# Mutational analysis of a minibinder for a DUF1344 domain-containing protein

The target is a DUF1344 domain-containing protein from Verrucomicrobiae.

Target sequence: MKKTITILSALALSAGLSYAGCGKVDTTSGKITSYDAEKKIIVVEAEGGAKTTLTITPTSKYAGKDGKDVKIEDLQGKTVKVDSEHKKVTSVKEA

Starting minibinder sequence: IDEIIVEIWAFIYSTINKIIKAIKKGKKNPKKEIKKYEKKVDKIVDKIVDKQAEELGKEKGLSPKEIKELKKIAKAEGKDIGKAYLKEELEKLS

A model of the two together, with the target as the first chain:
């Protein structure tokens, strides 16, 4: 019993249940289709229709096409590249 | 499971925001009151995570062991988020 359960748990952790998975930054590309200011959530929709839900933080940075600082409201509906760590937005840049 | 963590952090933000708004509305010295909550943020996050991870984890069919791991992770990162939010509000009042 213990060895069978351990093997399945290791595969599940490797396949994406691993919360130790990353100190690395993930990049998500797509259109910001939703922003909830009260919950601090954005939804980024890729061209294939895949939706990624991310949390914005007080330290998140937002830049326009020219690299100037903007507000997250200015980026709603625009195509962006989002860098995040563990679903926490580090930066958003308008593509 | 990643969606559960994001929703838990959303509850943390919403709760802290409601507390800050109530303090700003009802207090003579909101900066002093918000500083008191810096000491309490860890306990507030612990309570929110304990409740929300249990409810959302059961809804998604997570085992008790998976819910326990979710709580540990959500608390650690949720406390950092809560402290950053309180610090930002204190800087606005300075």
């Amino acid at each position: 019993m213990k060895k069978t359960i351990t093997i399945l748990s290791a595969l599940a952790l490797s396949a994406g249940l691993s919360y130790a998975g990353c100190g690395k930054v993930d990049t998500t590309s797509g259109k910001i289709t939703s922003y909830d200011a009260e919950k601090k959530i954005i939804v980024v929709e890729a061209e294939g229709g895949a939706k990624t839900t991310l949390t914005i933080t007080p330290t998140s940075k937002y830049a326009g096409k020219d690299g100037k600082d903007v507000k997250i409201e200015d980026l709603q509906g625009k195509t962006v590249k989002v860098d995040s760590e563990h679903k926490k937005v580090t930066s958003v840049k308008e593509a | 499971i990643d969606e559960i963590i994001v929703e838990i952090w959303a509850f943390i933000y919403s709760t802290i925001n409601k507390i800050i708004k109530a303090i700003k509305k009802g207090k003579k010295n909101p900066k002093k009151e918000i500083k008191k909550y810096e000491k309490k943020v860890d306990k507030i996050v612990d309570k929110i995570v304990d409740k929300q991870a249990e409810e959302l984890g059961k809804e998604k069919g997570l085992s008790p062991k998976e819910i326990k791991e979710l709580k540990k992770i959500a608390k650690a990162e949720g406390k950092d988020i809560g402290k950053a939010y309180l610090k930002e509000e204190l800087e606005k009042l300075s």

All structures and binding effects described here are computed rather than measured, and they may be mistaken.

(1) The first candidate combines A10V and Y13I in the binder's first helix with Y85M in its third. The parent, meaning the best design so far, is the starting sequence, which cannot be placed reliably on the target, so the old residues have no assignable partners. Predicted binding worsens with these mutations, and they are discarded. The candidate cannot be placed either. It loses two aromatic rings and gains a β-branched residue at position 10, but the effects cannot be separated.

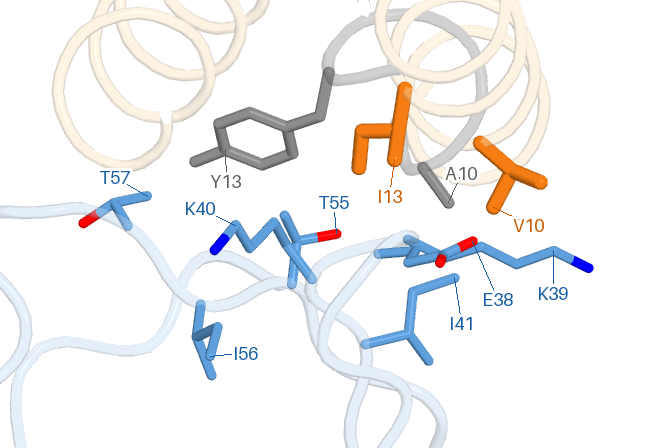
Binder mutations Y13I and A10V near target Lys39, Lys40, Ile41 and Ile56, with old side chains in gray, new ones in orange and target residues in blue. Throughout, dashed lines are the polar contacts of just the one model drawn; a bond that most other predictions lack is treated as absent in the text.

(2) E77V replaces an acidic residue of the binder's third helix, one with no known partner, by a short hydrophobic one. The candidate is predicted to bind more loosely than the parent. Its position on the target remains uncertain. Valine removes a charge and suits helices less well than glutamate, and either change could contribute.

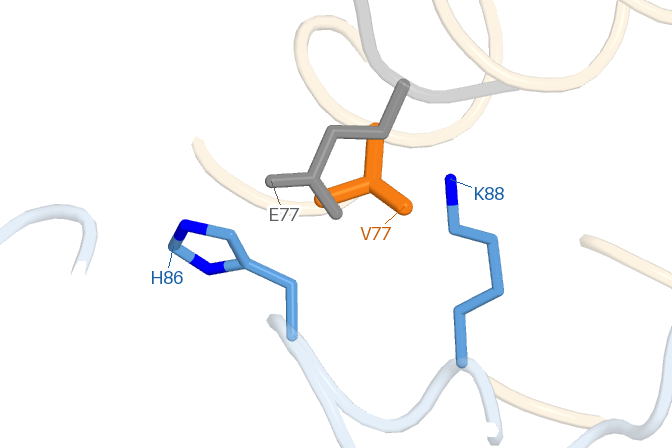
The binder's E77V site with target His86 and Lys88.

(3) This candidate carries D2E in the binder's N-terminal loop, A10E in the first helix and E77Q in the third, all at sites without established contacts. Predicted binding goes down. No dependable arrangement of the two chains emerges, so contacts offer no explanation for the loss.

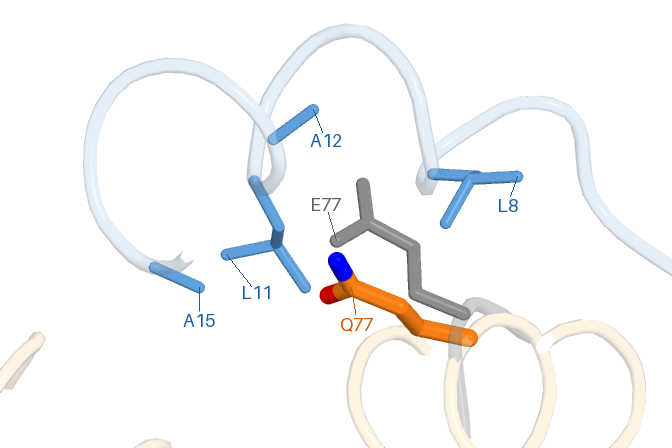
E77Q, with the old binder superposed on the new pose, near target Leu8, Leu11, Ala12 and Ala15.

(4) Y13R exchanges the binder's Tyr13, whose partners are undetermined, for a flexible, positively charged arginine. The mutation is predicted to disfavor binding to the target, and the complex stays poorly defined. Since the isoleucine in candidate 1 also accompanies a loss, the tyrosine may supply something that neither replacement offers.

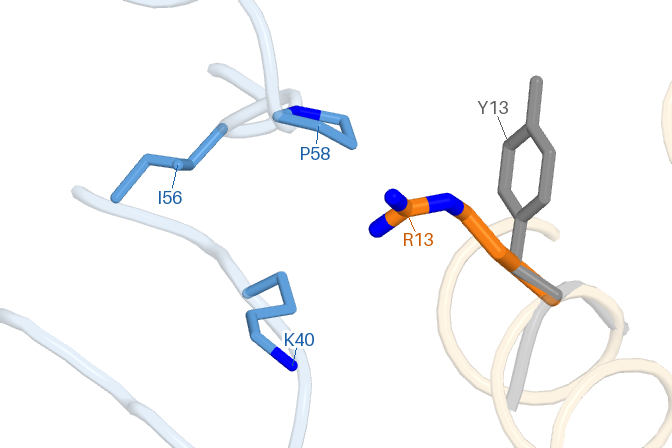
Y13R, with the old binder superposed on the new pose, near target Lys40, Ile56 and Pro58.

(5) E88P places proline late in the binder's third helix, where Glu88 has no identifiable contact. Carrying it, the binder is impaired in predicted binding relative to the parent. The model again settles on no binding mode. Proline lacks the amide hydrogen needed for a helical hydrogen bond, so local distortion is a plausible cause.

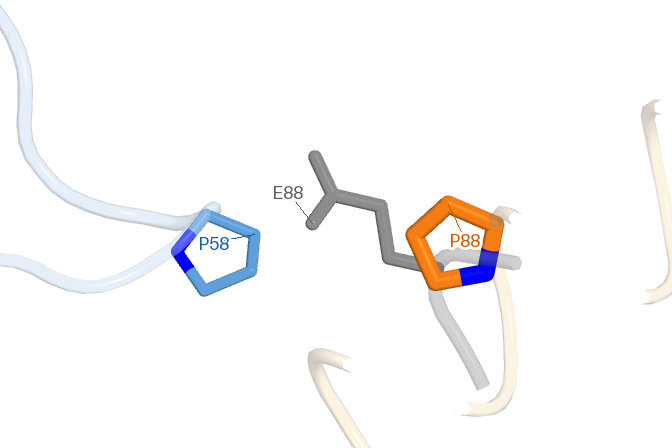
The binder's E88P site with target Pro58.

(6) A10Y, E77R and E88D respectively enlarge, reverse the charge of, and shorten three binder side chains that have no assigned partners. Modelled binding worsens with this combination, and its placement is unreliable. All three candidates that replace Glu77 have fared worse, although only E77V tests that position alone.

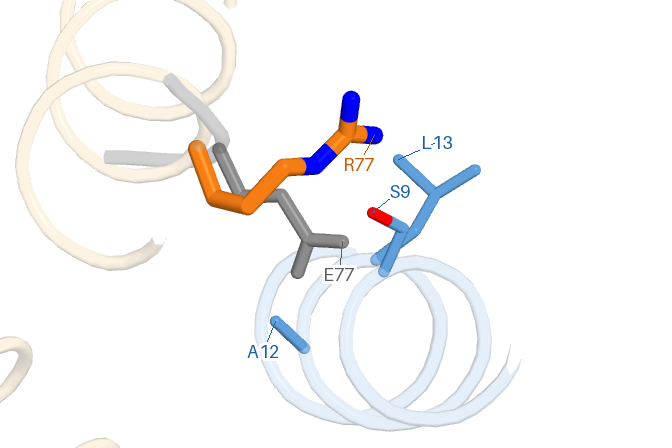
E77R, with the old binder superposed on the new pose, near target Ser9, Ala12 and Leu13.

(7) W9S reduces Trp9, in the first helix of the still unplaced binder, to a small polar residue. The resulting binder is expected to be looser than the parent. No trustworthy interface appears, but removing the indole may take away surface that the helix could otherwise bury against the target.

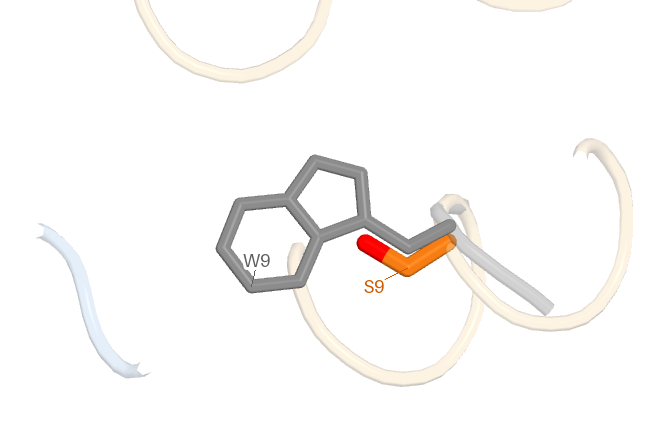
W9S, with the old binder superposed on the new pose and no target residue close enough to draw.

(8) I81Y substitutes a larger aromatic residue for Ile81 of the binder's third helix, whose contacts are likewise unknown. Computed binding goes down. The docking remains ambiguous, so it is unclear whether the added bulk or the hydroxyl is responsible.

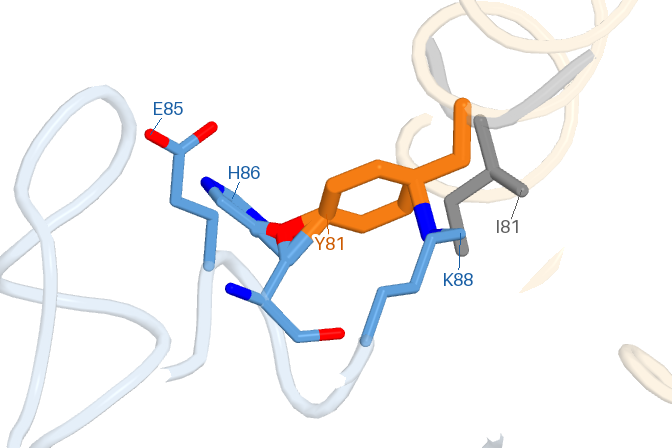
I81Y, with the old binder superposed on the new pose, near target Glu85, His86 and Lys88.

(9) I1F at the binder's N-terminus is combined with A10E and E88R, and none of the original residues has a defined partner. Together they are predicted to disfavor binding, and they yield no credible complex. Every replacement of Ala10 has accompanied a loss, though always alongside other mutations. The starting sequence remains the parent.

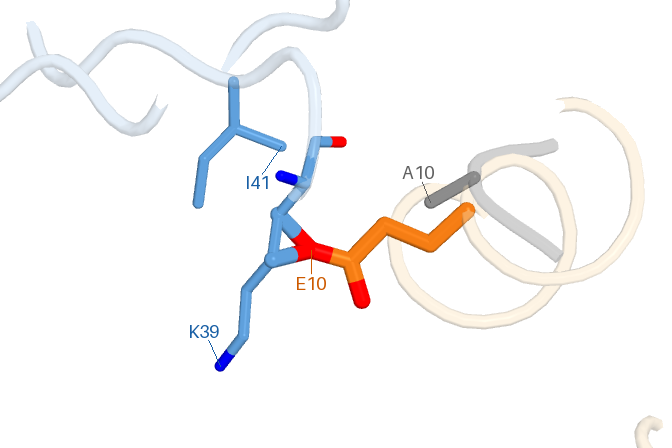
A10E, with the old binder superposed on the new pose, near target Lys39 and Ile41.

(10) D2P replaces Asp2, which has no assignable contact, in the short loop preceding the binder's first helix. With this mutation the binder is improved in predicted binding, and it becomes the parent. The complex can now be modelled with confidence, and Pro2 just grazes target Lys87. So slight a contact is unlikely to explain the gain. Proline is well suited to the start of a helix, and it may help by restricting the backbone there.

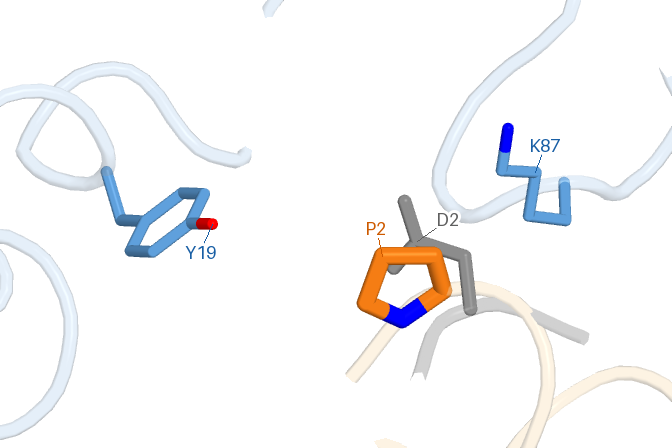
The binder's D2P site with target Tyr19 and Lys87.

(11) W9Y alters the binder's Trp9, which in the new parent rests against target Thr55 and Lys88. Predicted binding improves greatly with W9Y, and the mutation is carried forward with D2P. Tyr9 keeps both contacts, reaches target Lys87 and forms a hydrogen bond to the backbone of target His86. The binder also shifts: its Pro2 settles more fully against Lys87, its Asp80 forms a salt bridge with Lys88, and its Glu88 meets target Pro58. Tyrosine probably succeeds because it retains an aromatic face, which the earlier serine lacks, while presenting a hydroxyl that can anchor it to the target's main chain.

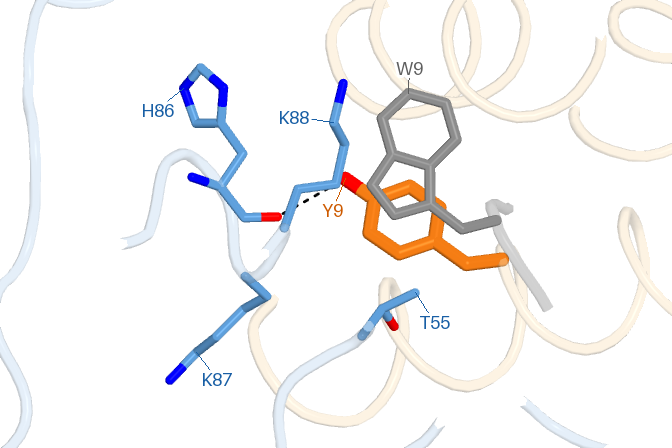
The binder's W9Y site with target Thr55, His86, Lys87 and Lys88.

(12) This candidate combines Y9V, Y13R and E66G. In the parent, Tyr9 makes the contacts just described, Tyr13 lies against target Lys40 and hydrogen-bonds to the backbone of target Ile56, and Glu66 in the third helix has no consistent partner. The candidate is predicted to bind far more loosely and is discarded. It no longer has a well-defined position on the target. Removing both tyrosines, and with them their backbone hydrogen bonds, is the likeliest cause. Arginine may also be repelled by Lys40, and glycine may weaken the third helix.

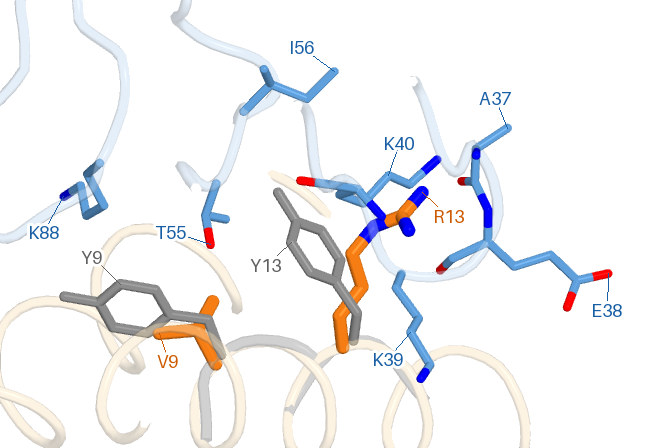
Y13R and Y9V, superposed on the parent's pose, near target Lys40, Thr55, Ile56 and Lys88.

(13) E3Q, I5F and E88A are introduced together. The binder's Glu3 has no lasting contact in the parent, while Ile5 leans on target Lys87 and Glu88 on target Pro58. Predicted binding goes down, so the parent is kept. In a shifted arrangement, Gln3 and Phe5 both contact Lys87, and the binder's Tyr85 reaches Pro58, which Ala88 only brushes. Shortening residue 88 may cost more than the new contacts return, but no mutation is isolated here.

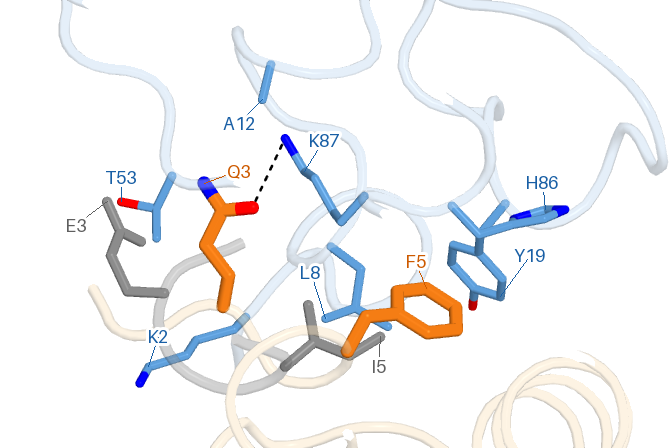
Binder mutations I5F and E3Q near target Thr53, His86 and Lys87.

(14) P2W puts tryptophan in place of the binder's Pro2, which sits against target Lys87. The mutation is predicted to disfavor binding and is not retained. Trp2 keeps the Lys87 contact and adds one to target Leu17 as the binder moves, so lost contact at this residue does not explain the result. Proline outperforms both aspartate and tryptophan, which supports the inference that its value lies in shaping the backbone.

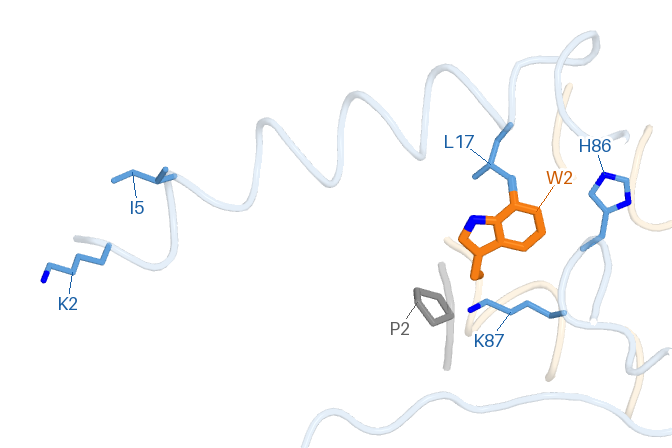
The binder's P2W site with target Leu17, His86 and Lys87.

(15) E3M, I5T and E88M again change the binder's unengaged Glu3, the Ile5 that contacts target Lys87, and the Glu88 that contacts target Pro58. Carrying them, the binder is severely impaired in predicted binding, and the parent stands. The binder is repositioned, with Met3 against target Thr53 and both Met88 and Tyr85 against Pro58. Thr5, however, leaves Lys87 and makes only glancing contact with target His86, and the salt bridge from binder Asp80 to target Lys88 disappears. These two losses plausibly outweigh the gains, with threonine perhaps too small and polar to cover the aliphatic stem of Lys87.

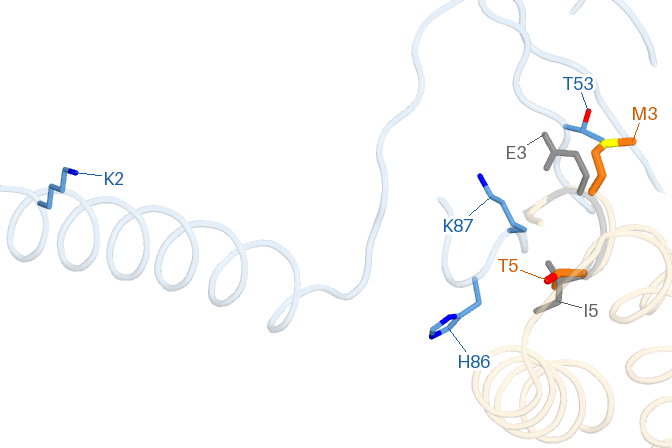
Binder mutations I5T and E3M near target Thr53, His86 and Lys87.

(16) The next mutations are I1V, V6F and I81N. The binder's Ile1 makes only marginal contact with target Thr6, whereas Val6 nestles among target Ile41, Thr53 and Lys87, and Ile81 lies against target Lys88. Modelled binding worsens sharply with this set, which is dropped. A reliable complex no longer forms in the model. Phenylalanine may be too large for the space that Val6 fills, and asparagine removes nonpolar surface beside Lys88. Either seems a likelier cause than the conservative change at the terminus.

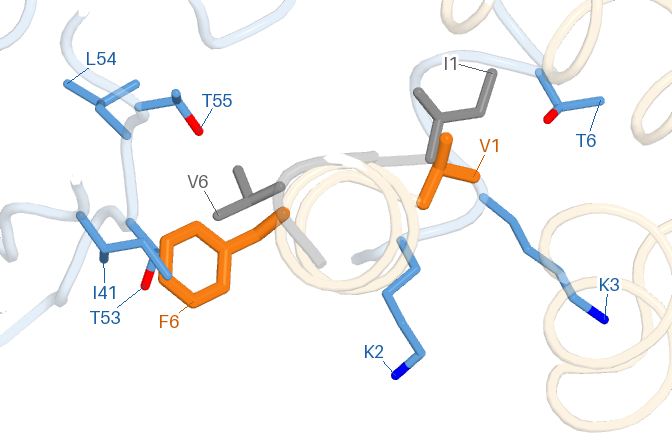
V6F and I1V, superposed on the parent's pose, near target Thr6, Ile41, Thr53 and Leu54.

(17) I1S, E3S and I5F all fall near the binder's N-terminus, where Ile1 skims target Thr6, Glu3 has no stable partner and Ile5 contacts target Lys87. The candidate is predicted to bind more tightly than the parent and replaces it. Ser1 makes no persistent contact, Ser3 meets Lys87, and Phe5 spans target His86 and Lys87. As the binder shifts, Pro2 leaves Lys87, Val6 gains target Leu54, and Glu77 approaches the like-charged target Glu85. The phenyl ring may cover the His86–Lys87 loop better than isoleucine does. However, I5F also occurs in the poorer candidate 13, so the gain can be credited only to the combination.

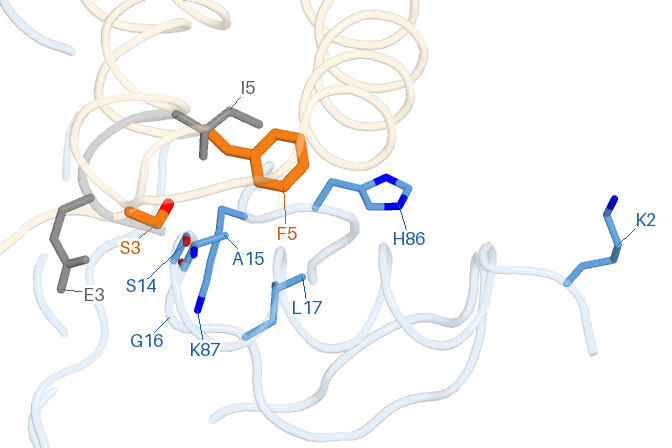
Binder mutations I5F and E3S near target Leu17, His86 and Lys87.

Candidate 17 is the best design overall. It carries I1S, D2P, E3S, I5F and W9Y, has a confidently modelled interface, and is predicted to bind far better than the starting sequence.

Final minibinder sequence: SPSIFVEIYAFIYSTINKIIKAIKKGKKNPKKEIKKYEKKVDKIVDKIVDKQAEELGKEKGLSPKEIKELKKIAKAEGKDIGKAYLKEELEKLS

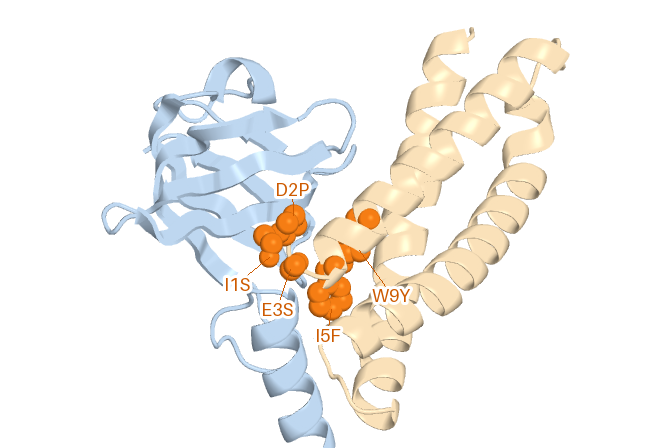
The whole final complex, with the target in pale blue, the binder in pale orange and side chains that differ from the start as orange spheres.

The predictions favor a binder that lays two helices across the target's Lys39–Ile41, Thr53–Pro58 and Glu85–Lys88 segments. On the binder's first helix, they favor tyrosines at positions 9 and 13, which contact target Thr55 and Lys40 and hydrogen-bond to the backbones of His86 and Ile56, respectively. Tyr9 has the clearest support, since it alone produces a large predicted gain. Position 6 appears to need a compact hydrophobic residue among target Ile41, Thr53, Leu54 and Lys87, and position 5 a larger one against His86 and Lys87. Alanine is retained at position 10, beside target Lys39. Proline is preferred at position 2, where it finally rests against target Thr53.

On the binder's third helix, the preferred design uses Glu77 for a salt bridge to target Lys88 and a hydrogen bond to His86, despite the nearby Glu85. Nonpolar surface comes from Ile73 against target His86, Ile81 against Thr57 and Lys88, and Ala84 against Pro58, which Glu88 also contacts. The predictions argue against losing the aromatic rings at 9 and 13, replacing Glu77, or putting tryptophan at 2, tyrosine at 81 or proline at 88. More tentatively, because these were tested only in combination, they also disfavor bulk at 6 or 10 and small polar residues at 5 or 81.